# Designing a minibinder against a flavin reductase family protein

The target is a flavin reductase family protein from Paracoccaceae.

Target sequence: MKFDFTTETPEVRYRLLSNFVGPRPIALVSTTGKNGPNAAPMSFFNVFSHDPAILILGIQKRLDGRDKDTVANIQSTGSFVVNMVDMAIAEGMLICGLPFEPGVDEIATAGLTKRPGVHVPVPSIAESPCVMECITQEVIDYGRRDHSGQGRAHGRPRRLP

Starting minibinder: HNYYNPQEDGWGPATKVFKVEDLTFEFYRRYNPDLDVNEVLVVMRDKDGNYIADEIFFDPRGEAATYSAIAQMLDRFVAR

Computed backbone of the complex, before any changes:
Amino acid sequence: MKFDFTTETPEVRYRLLSNFVGPRPIALVSTTGKNGPNAAPMSFFNVFSHDPAILILGIQKRLDGRDKDTVANIQSTGSFVVNMVDMAIAEGMLICGLPFEPGVDEIATAGLTKRPGVHVPVPSIAESPCVMECITQEVIDYGRRDHSGQGRAHGRPRRLP
Amino acid sequence: HNYYNPQEDGWGPATKVFKVEDLTFEFYRRYNPDLDVNEVLVVMRDKDGNYIADEIFFDPRGEAATYSAIAQMLDRFVAR
């Protein structure tokens, strides 16, 4: 079976990429901005480089084509925190993905605890088994005519035990 | 109401239903002979049972894969 990505629909490309490029961990990404702290699960996440240390996020646009709050917050603060997810916080991670109103603190709503950032002005999630505070290196918008466009952020992690 | 019945599209019966607050995630299975994979269709519905979105996953395994599949759908279709 052969697929030509230049002729496939966005839906088929997503299905093939998301199923065949794996395993991929879920990043529970915390940020902060005008509306306070925010957290969202990101499915397009991986290590991009170890030297220098770089993490990569593919941050999808909303279905209406607008940027997610995570992108706006990263652009305004130049930083984000990747909170790794284990089974102990998996349900809380899902709650963070629900479409709450702007200004709602998803971390608190999920029953999770914020911890002040050490190297960035962004809280981490205390219950996470591993927290990486990141300084944004680059944000690239691969804009499209429809909702299929994606942005990405690269960050330098500062691992906290 | 937007209803979608996956069994009319050749999917087996729902093997599980997972709830996250007001959203439900129904899991359906079939074999894809062209890719030689077992496919799992996950259908997301609102509190009234209306179809919101669906996605197909290849050979997902174990409890962690269930959470990852749901998180992936939330990330793509509903997260702000």

Every structure and every effect described here is computed by a structure prediction model, and none has been confirmed by experiment.

## Helix 1, strand 4 and the C-terminal arginine

The first variant, Y67M + Q72V + R80D, is predicted to be strongly damaging, and the starting design remains the running best. In that design, the binder's Tyr67 and Gln72 sit on helix 1. Tyr67 lies against the target's Met87, Ala90, Glu91 and Leu94, while Gln72 hydrogen-bonds to Tyr14 and Ser18. Arg80, at the binder's C-terminus, forms a salt bridge with the target's Asp69, and its side chain hydrogen-bonds to the backbone of Phe100. The model can't place this variant reliably, so its new contacts are unknown. A likely contributor is R80D, which would set an acid beside Asp69 where a base had been.

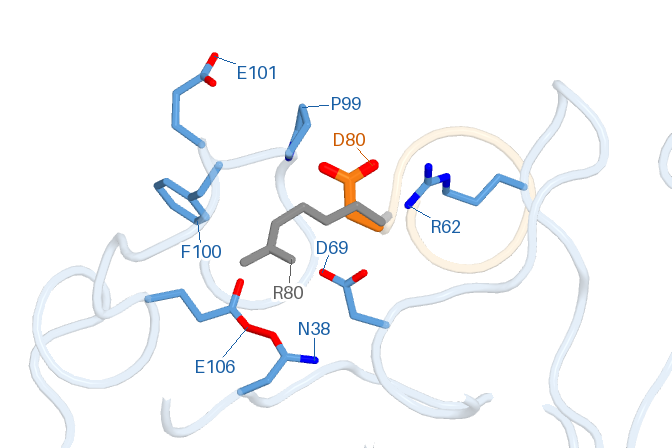
Close-up of R80D with the target's Asn38, Arg62, Asp69, Pro99, Phe100, Glu101 and Glu106; the old side chain is gray, the new one orange and the target's residues blue. Only one of the repeated predictions is pictured each time, with dashes for its possible hydrogen bonds; the description keeps to bonds found in a majority of the models.

Next comes V20E + F57L + F58I + Y67F, which is expected to hurt binding badly; nothing is carried forward. Val20, on strand 1 of the binder, rests against the target's Leu94 and Leu98. On strand 4, Phe57 only grazes Asn19, whereas Phe58 covers Asn19 and Phe20 and also hydrogen-bonds to Asn19 through its backbone. Tyr67 has the helix contacts already described. Again there is no trustworthy pose to compare. V20E probably contributes, since it would place a negative charge against two leucines, but the four mutations can't be separated.

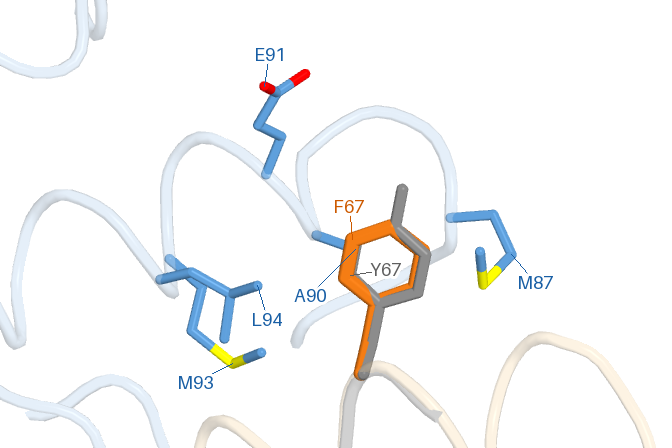
Close-up of Y67F with the target's Met87, Ala90, Glu91, Met93 and Leu94.

The variant A64G + T66I + Q72R is predicted to bind more weakly than the running best, which stays unchanged. All three positions are on helix 1. Residue 64 touches the target's Met87 only lightly before and after, and residue 66 has no lasting contact in either form. Position 72 changes more. Gln72 hydrogen-bonds to Tyr14 and Ser18 and lies against Tyr14 and Ser43. Arg72 keeps hydrogen bonds to Ser18 and contact with Ser43, but it loses Tyr14 and comes close to the target's Arg24. That nearness of two positive charges may be part of the cost. Elsewhere, the binder's Phe18 loses Leu94, Leu35 loses Met1, and Glu55 loses its salt bridge with Arg15.

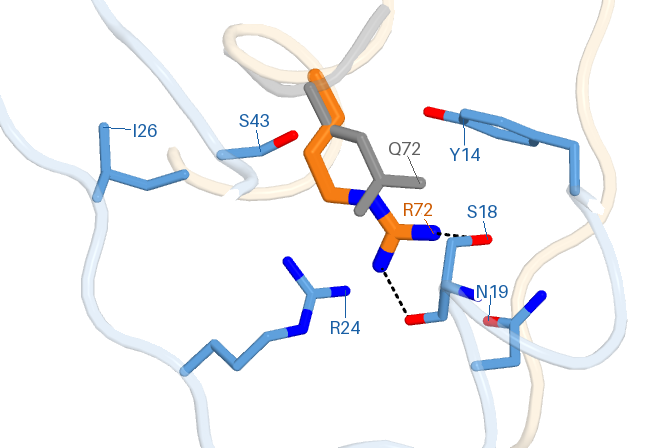
Close-up of Q72R with the target's Tyr14, Ser18, Asn19, Arg24, Ile26 and Ser43.

## The loop at residue 21 and the aromatic on strand 4

With E21R + E55D + S68A + V78F, the combination is computed to be favorable, and all four mutations enter the running best. Glu21, in a binder loop, touches only the target's Leu98. Arg21 lies along both Ile95 and Leu98, and its side chain hydrogen-bonds to the backbone of Thr109. This wider reach may help, though no variant tests it alone. On strand 4, Glu55 gives up its contact with Tyr14 and its salt bridge with Arg15, and the shorter Asp55 sits near the target's Glu11, acid near acid. On helix 1, residue 68 grazes Ile26 in both forms, and residue 78 stays against Pro99, now with a larger aromatic ring.

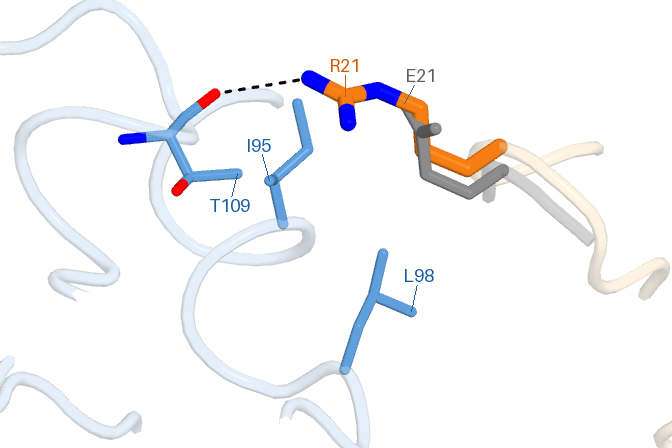
Close-up of E21R with the target's Ile95, Leu98 and Thr109.

The variant L35H + F58V + E63M is predicted to be highly unfavorable against this new running best, which is kept. Leu35, in a binder loop, lies against the target's Phe3. Phe58 now spans Arg15, Asn19 and Phe20 while keeping its backbone hydrogen bond to Asn19, and Glu63 on helix 1 rests on Met87. The variant's pose is too uncertain to show what replaces these contacts. One plausible factor is that valine is much smaller than phenylalanine and can cover less of the target at position 58.

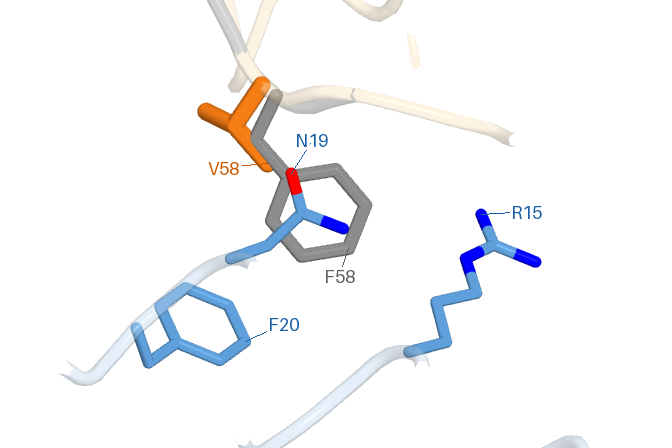
Close-up of F58V with the target's Arg15, Asn19 and Phe20.

## The charged and polar end of helix 1

F18Y + E63Q + D75I is expected to weaken binding severely, so none of the three mutations is retained. Here the pose can be read. Tyr18, on strand 1, swaps contact with the target's Leu94 for a hydrogen bond to Glu91, and Gln63 still rests on Met87 as Glu63 did. Asp75, on helix 1, starts with a salt bridge to Lys68, side-chain hydrogen bonds to Ser43 and Gln60, and a backbone hydrogen bond to Lys68. Ile75 keeps the backbone bond and contacts with Pro41, Met42 and Ser43, but loses the salt bridge and the side-chain hydrogen bonds. The likely penalty is that isoleucine, being nonpolar, can't replace those interactions.

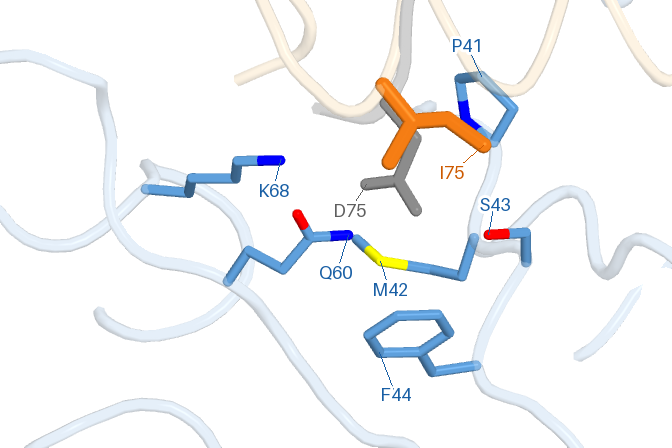
Close-up of D75I with the target's Pro41, Met42, Ser43, Phe44, Gln60 and Lys68.

For R21I + F58Y + R76E, the prediction is strongly damaging, and the running best holds. Arg21 spans Ile95, Leu98 and the backbone of Thr109, while Phe58 covers Arg15, Asn19 and Phe20. Arg76, on helix 1, forms a salt bridge with the target's Glu11 and lies against Tyr14. No dependable placement emerges for the variant. R76E offers a reasonable partial explanation, because it would turn an attraction to Glu11 into a repulsion. The effect of adding a hydroxyl at position 58 remains unresolved.

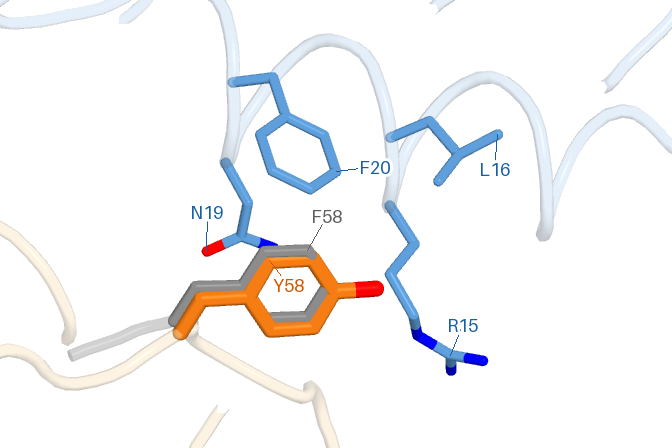
Close-up of F58Y with the target's Arg15, Leu16, Asn19 and Phe20.

The set A14V + I70V + F77Y is predicted to bind more tightly, and all three mutations join the running best. Residue 14, in a loop, has no lasting contact with the target in either form. On helix 1, residue 70 rests against Leu94 both as isoleucine and as the slightly smaller valine, and residue 77 stays against Leu63 whether it is phenylalanine or tyrosine. The listed contacts are the same before and after, so they don't explain the gain or show which mutation provides it.

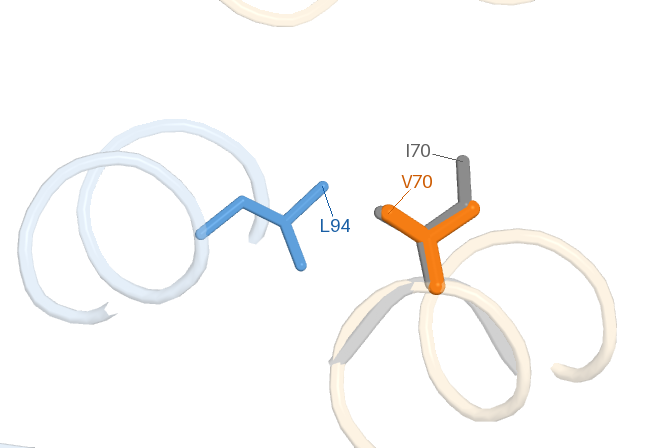
Close-up of I70V with the target's Leu94.

## The helix face against Leu94 and its neighbors

I56Q + F57I + A71W + L74Y is computed to be sharply unfavorable, leaving the running best in place. Ile56, on strand 4, touches the target's Arg15 and hydrogen-bonds to Asn19 through its backbone, with Phe57 beside it at the edge of the contact. On helix 1, the small Ala71 fits against Ile26 and Met93, and Leu74 lies on Leu94 and Gly97. The model doesn't settle on a pose for this variant. Crowding is a fair suspicion, as tryptophan and tyrosine are both bulkier than the residues they replace on the helix.

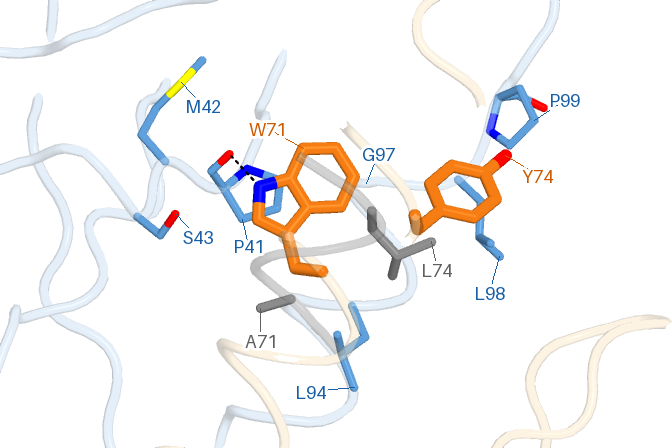
Close-up of A71W and L74Y with the target's Pro41, Met42, Ser43, Leu94, Gly97, Leu98 and Pro99.

The variant L23Y + L35W + R76N + F78M is predicted to bind more weakly, and the running best is unchanged. Several contacts actually grow. Tyr23, on strand 2, adds Pro99 to Leu98, and Trp35 reaches Val12, Arg15 and Leu16 as well as Met1 and Phe3. Met78 stays on Pro99. Asn76 keeps Tyr14 and gains hydrogen bonds to the target's Arg145, but gives up the salt bridge that Arg76 made with Glu11. That lost charge pairing may matter, as may the binder's Ala79 moving off Pro41 and Gly97. A larger contact area is evidently not enough for a better prediction.

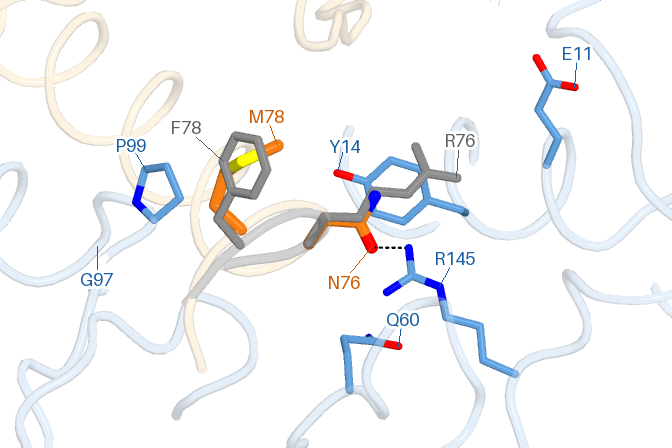
Close-up of R76N and F78M with the target's Glu11, Tyr14, Gln60, Gly97, Pro99 and Arg145.

D34V + V70F + L74D + R76F is expected to hurt considerably, and no mutation is carried forward. Asp34, in a loop, touches the target's Met1. Val70 and Leu74 both meet Leu94, with Leu74 also on Gly97, and Arg76 pairs with Glu11. The variant has no well-defined pose. L74D is a probable contributor, since it would put a charged side chain where a nonpolar one meets leucine.

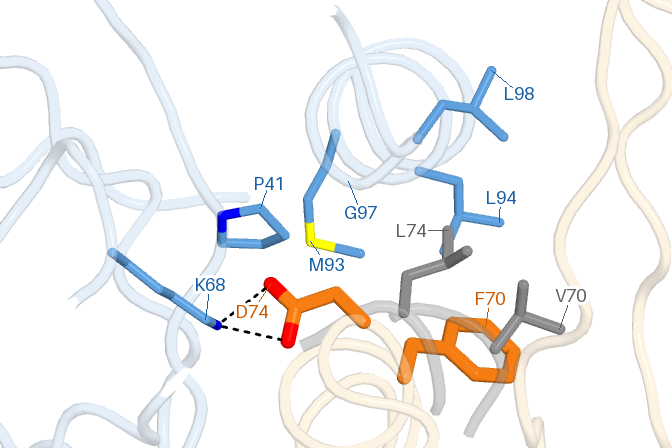
Close-up of V70F and L74D with the target's Pro41, Lys68, Met93, Leu94, Gly97 and Leu98.

In L35V + A71L + F78L, every replacement is nonpolar, yet the variant is predicted to be severely damaging and the running best stands. Leu35 starts against the target's Met1 and Phe3, Ala71 against Ile26 and Met93, and Phe78 against Pro99. Their replacements can't be located with any certainty. With hydrophobic character kept throughout, size is the likelier issue: residue 71 becomes larger, while residues 35 and 78 become smaller.

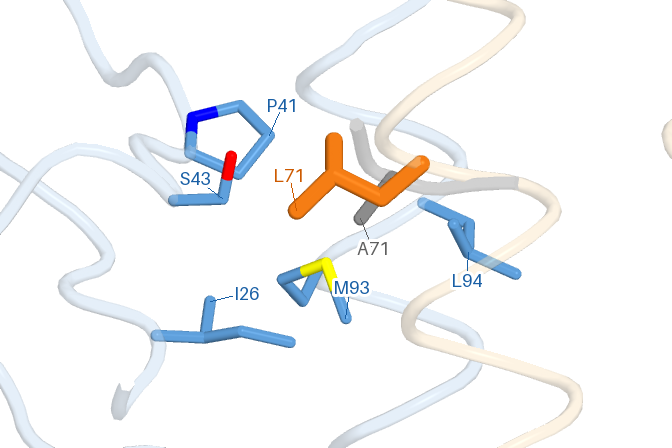
Close-up of A71L with the target's Ile26, Pro41, Ser43, Met93 and Leu94.

V20F + V70Y + A71R + L74Y is predicted to bind far more weakly, so the running best carries on. Val20 lies among the target's Leu94, Ile95 and Leu98. The other three residues line helix 1, where Val70 and Leu74 share Leu94 and Ala71 meets Ile26 and Met93. The new arrangement is not predicted with confidence. A71R may be one cause, because it would bring a long, charged side chain to a small, nonpolar contact.

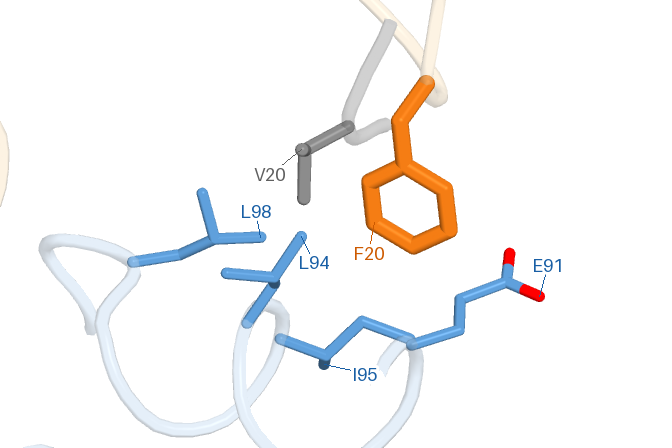
Close-up of V20F, with the variant laid onto the earlier design's pose, and the target's Glu91, Leu94, Ile95 and Leu98.

## Strand 4, Asp75 and the binder's C-terminal end

F57L + F58N + A64V + D75E is computed to be unfavorable, and the running best remains. Leu57 grazes Asn19 just as Phe57 did, and Val64 gains fuller contact with the target's Met87. Asn58 keeps the backbone hydrogen bond to Asn19 but loses Arg15 and Phe20, a plausible cost of replacing a large ring with a small polar group. Glu75 keeps the hydrogen bonds to Ser43 and Gln60, yet the salt bridge with Lys68 and the contact with Pro41 disappear. Gln72 also loses its hydrogen bonds to Tyr14 and Ser18.

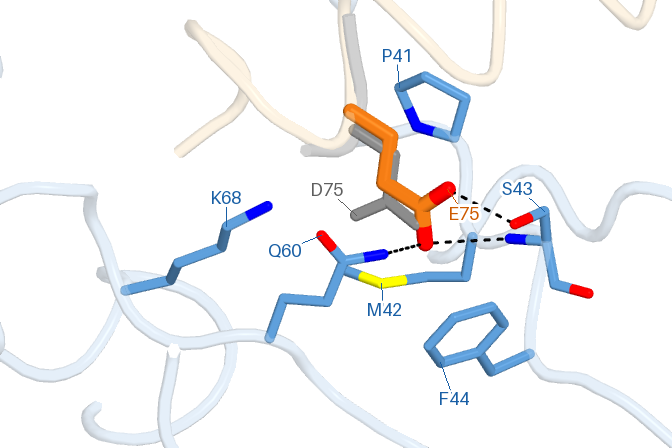
Close-up of D75E with the target's Pro41, Met42, Ser43, Phe44, Gln60 and Lys68.

The variant V20T + D75E + R80L is predicted to be heavily damaging; the running best is not replaced. Thr20 retains only a faint touch on Leu98 where Val20 met Leu94, Ile95 and Leu98. Glu75 again keeps its hydrogen bonds but not the salt bridge with Lys68. Arg80 had salt bridges with the target's Asp69 and Glu106. Leu80 preserves the backbone hydrogen bonds to Asp69 and Thr70, but an uncharged side chain can't form those salt bridges, which probably accounts for some of the loss. Arg21 also loses Ile95 and Thr109.

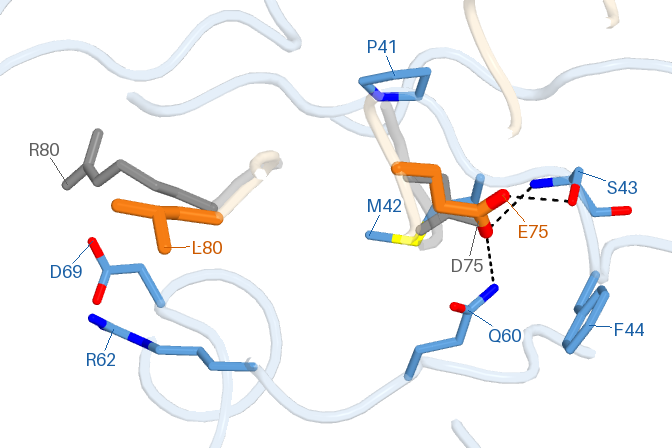
Close-up of R80L and D75E with the target's Pro41, Met42, Ser43, Phe44, Gln60, Arg62 and Asp69.

D34E + A71F + R76V is expected to be strongly harmful, and the running best is retained. Asp34 touches Met1, Ala71 fits against Ile26 and Met93, and Arg76 pairs with Glu11 while lying on Tyr14. The predicted complex is too unsure for the new contacts to be read. One likely factor is R76V, since valine has no charge with which to answer Glu11.

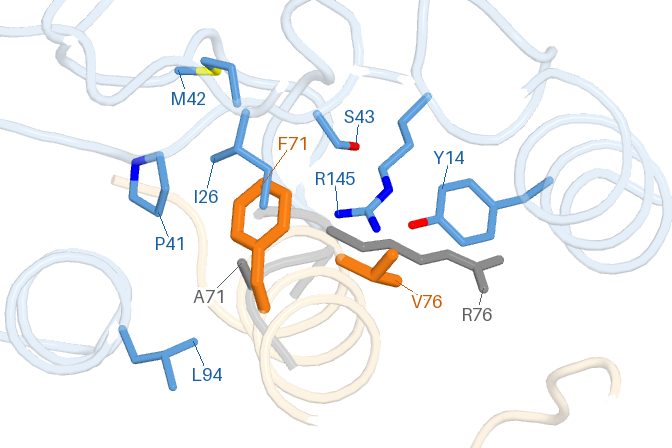
Close-up of A71F and R76V with the target's Tyr14, Ile26, Pro41, Met42, Ser43, Leu94 and Arg145.

D34E + L35M + Q72H is predicted to bind more weakly, so its mutations are set aside. Glu34 still touches Met1, and Met35 exchanges Phe3 for Phe20 while holding Met1. Gln72 in the running best hydrogen-bonds to the target's Tyr14, Ser18 and Arg24; His72 keeps only contact with Ser43. Losing those hydrogen bonds may explain part of the decline. The salt bridge between the binder's Arg76 and Glu11 is lost too.

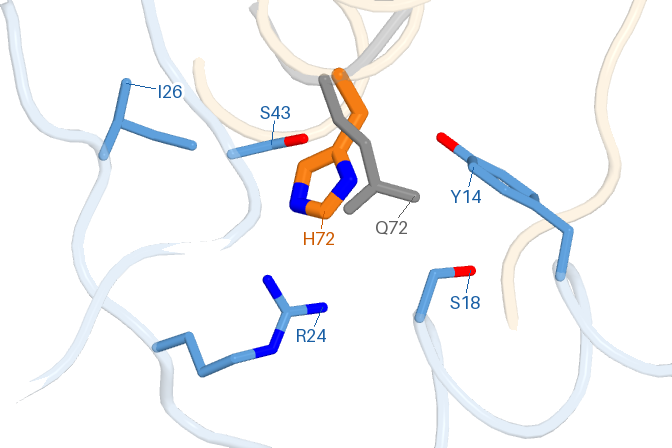
Close-up of Q72H with the target's Tyr14, Ser18, Arg24, Ile26 and Ser43.

F18D + F78Q + A79L is computed to be very unfavorable, and the running best stays as it is. Asp18 has no lasting contact with the target, whereas Phe18 rested on Leu94; a charged group is poorly suited to that nonpolar neighbor, a probable part of the cost. Gln78 leaves Pro99 for Lys68. Leu79, in the loop after helix 1, trades Pro41 and Gly97 for Leu63 and Pro99, and gains a backbone hydrogen bond to Arg62. Nearby, Arg80 loses its backbone hydrogen bonds to Asp69 and Thr70.

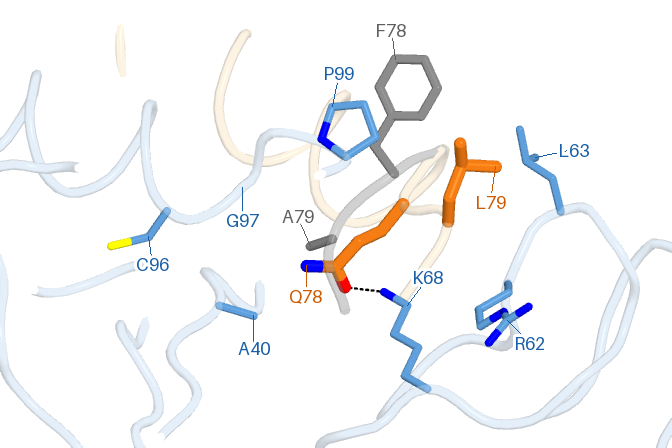
Close-up of F78Q and A79L with the target's Ala40, Arg62, Leu63, Lys68, Cys96, Gly97 and Pro99.

The overall best is therefore the design carrying E21R, E55D, S68A, V78F, A14V, I70V and F77Y, which is predicted to bind more tightly than the starting design.

Best design: HNYYNPQEDGWGPVTKVFKVRDLTFEFYRRYNPDLDVNEVLVVMRDKDGNYIADDIFFDPRGEAATYAAVAQMLDRYFAR

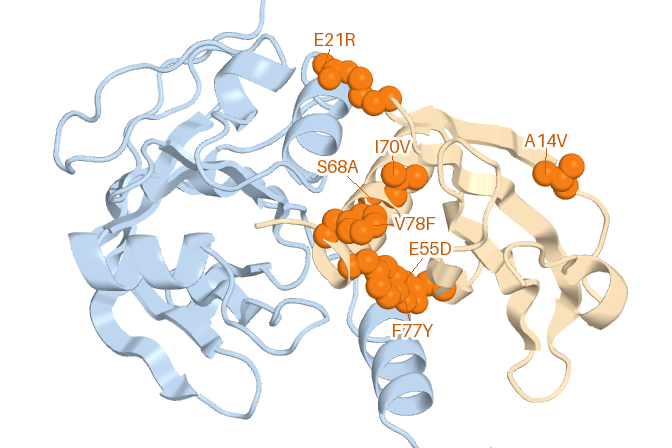
The whole final complex, with the target in pale blue, the binder in pale orange and the side chains that differ from the start as orange spheres.

## What this target wants from a binder

The predictions favor a nonpolar patch against the target's Leu94, Ile95 and Leu98, framed by well-placed charges. Every variant combines several mutations, so these lessons describe patterns, not proven single causes.

On the nonpolar side, Val20, Val70 and Leu74 are best kept as they are. Variants with a charge, a polar group or a large ring at position 20 all fare much worse, as do those with an aromatic at position 70, or a tyrosine or an acid at 74. Ala71 appears to need its small size: Trp, Leu, Arg and Phe each appear only in strongly damaging combinations. On strand 4, Phe58 is favored over Ile, Val, Tyr and Asn, and Phe78 suits Pro99 better than the alternatives tried with other mutations.

Among the polar positions, Asp75 matches Ser43, Gln60 and Lys68, and even glutamate loses the salt bridge. Arg76 answers Glu11, and Arg80 answers Asp69 and Glu106, so removing or reversing either charge looks risky. Gln72 is preferred to Val, Arg or His beside Tyr14, Ser18 and Arg24. Arg21 is a promising partner for the backbone of Thr109.

What to avoid, then, is charge against the leucines, bulk at position 71, and the loss of a charged partner at the end of helix 1. Extra contacts alone are no guide, as the tryptophan at position 35 shows. The benefit of Val14, Asp55, Ala68, Val70 and Tyr77 is still unassigned, because each arrived in a favorable group and was never tested alone.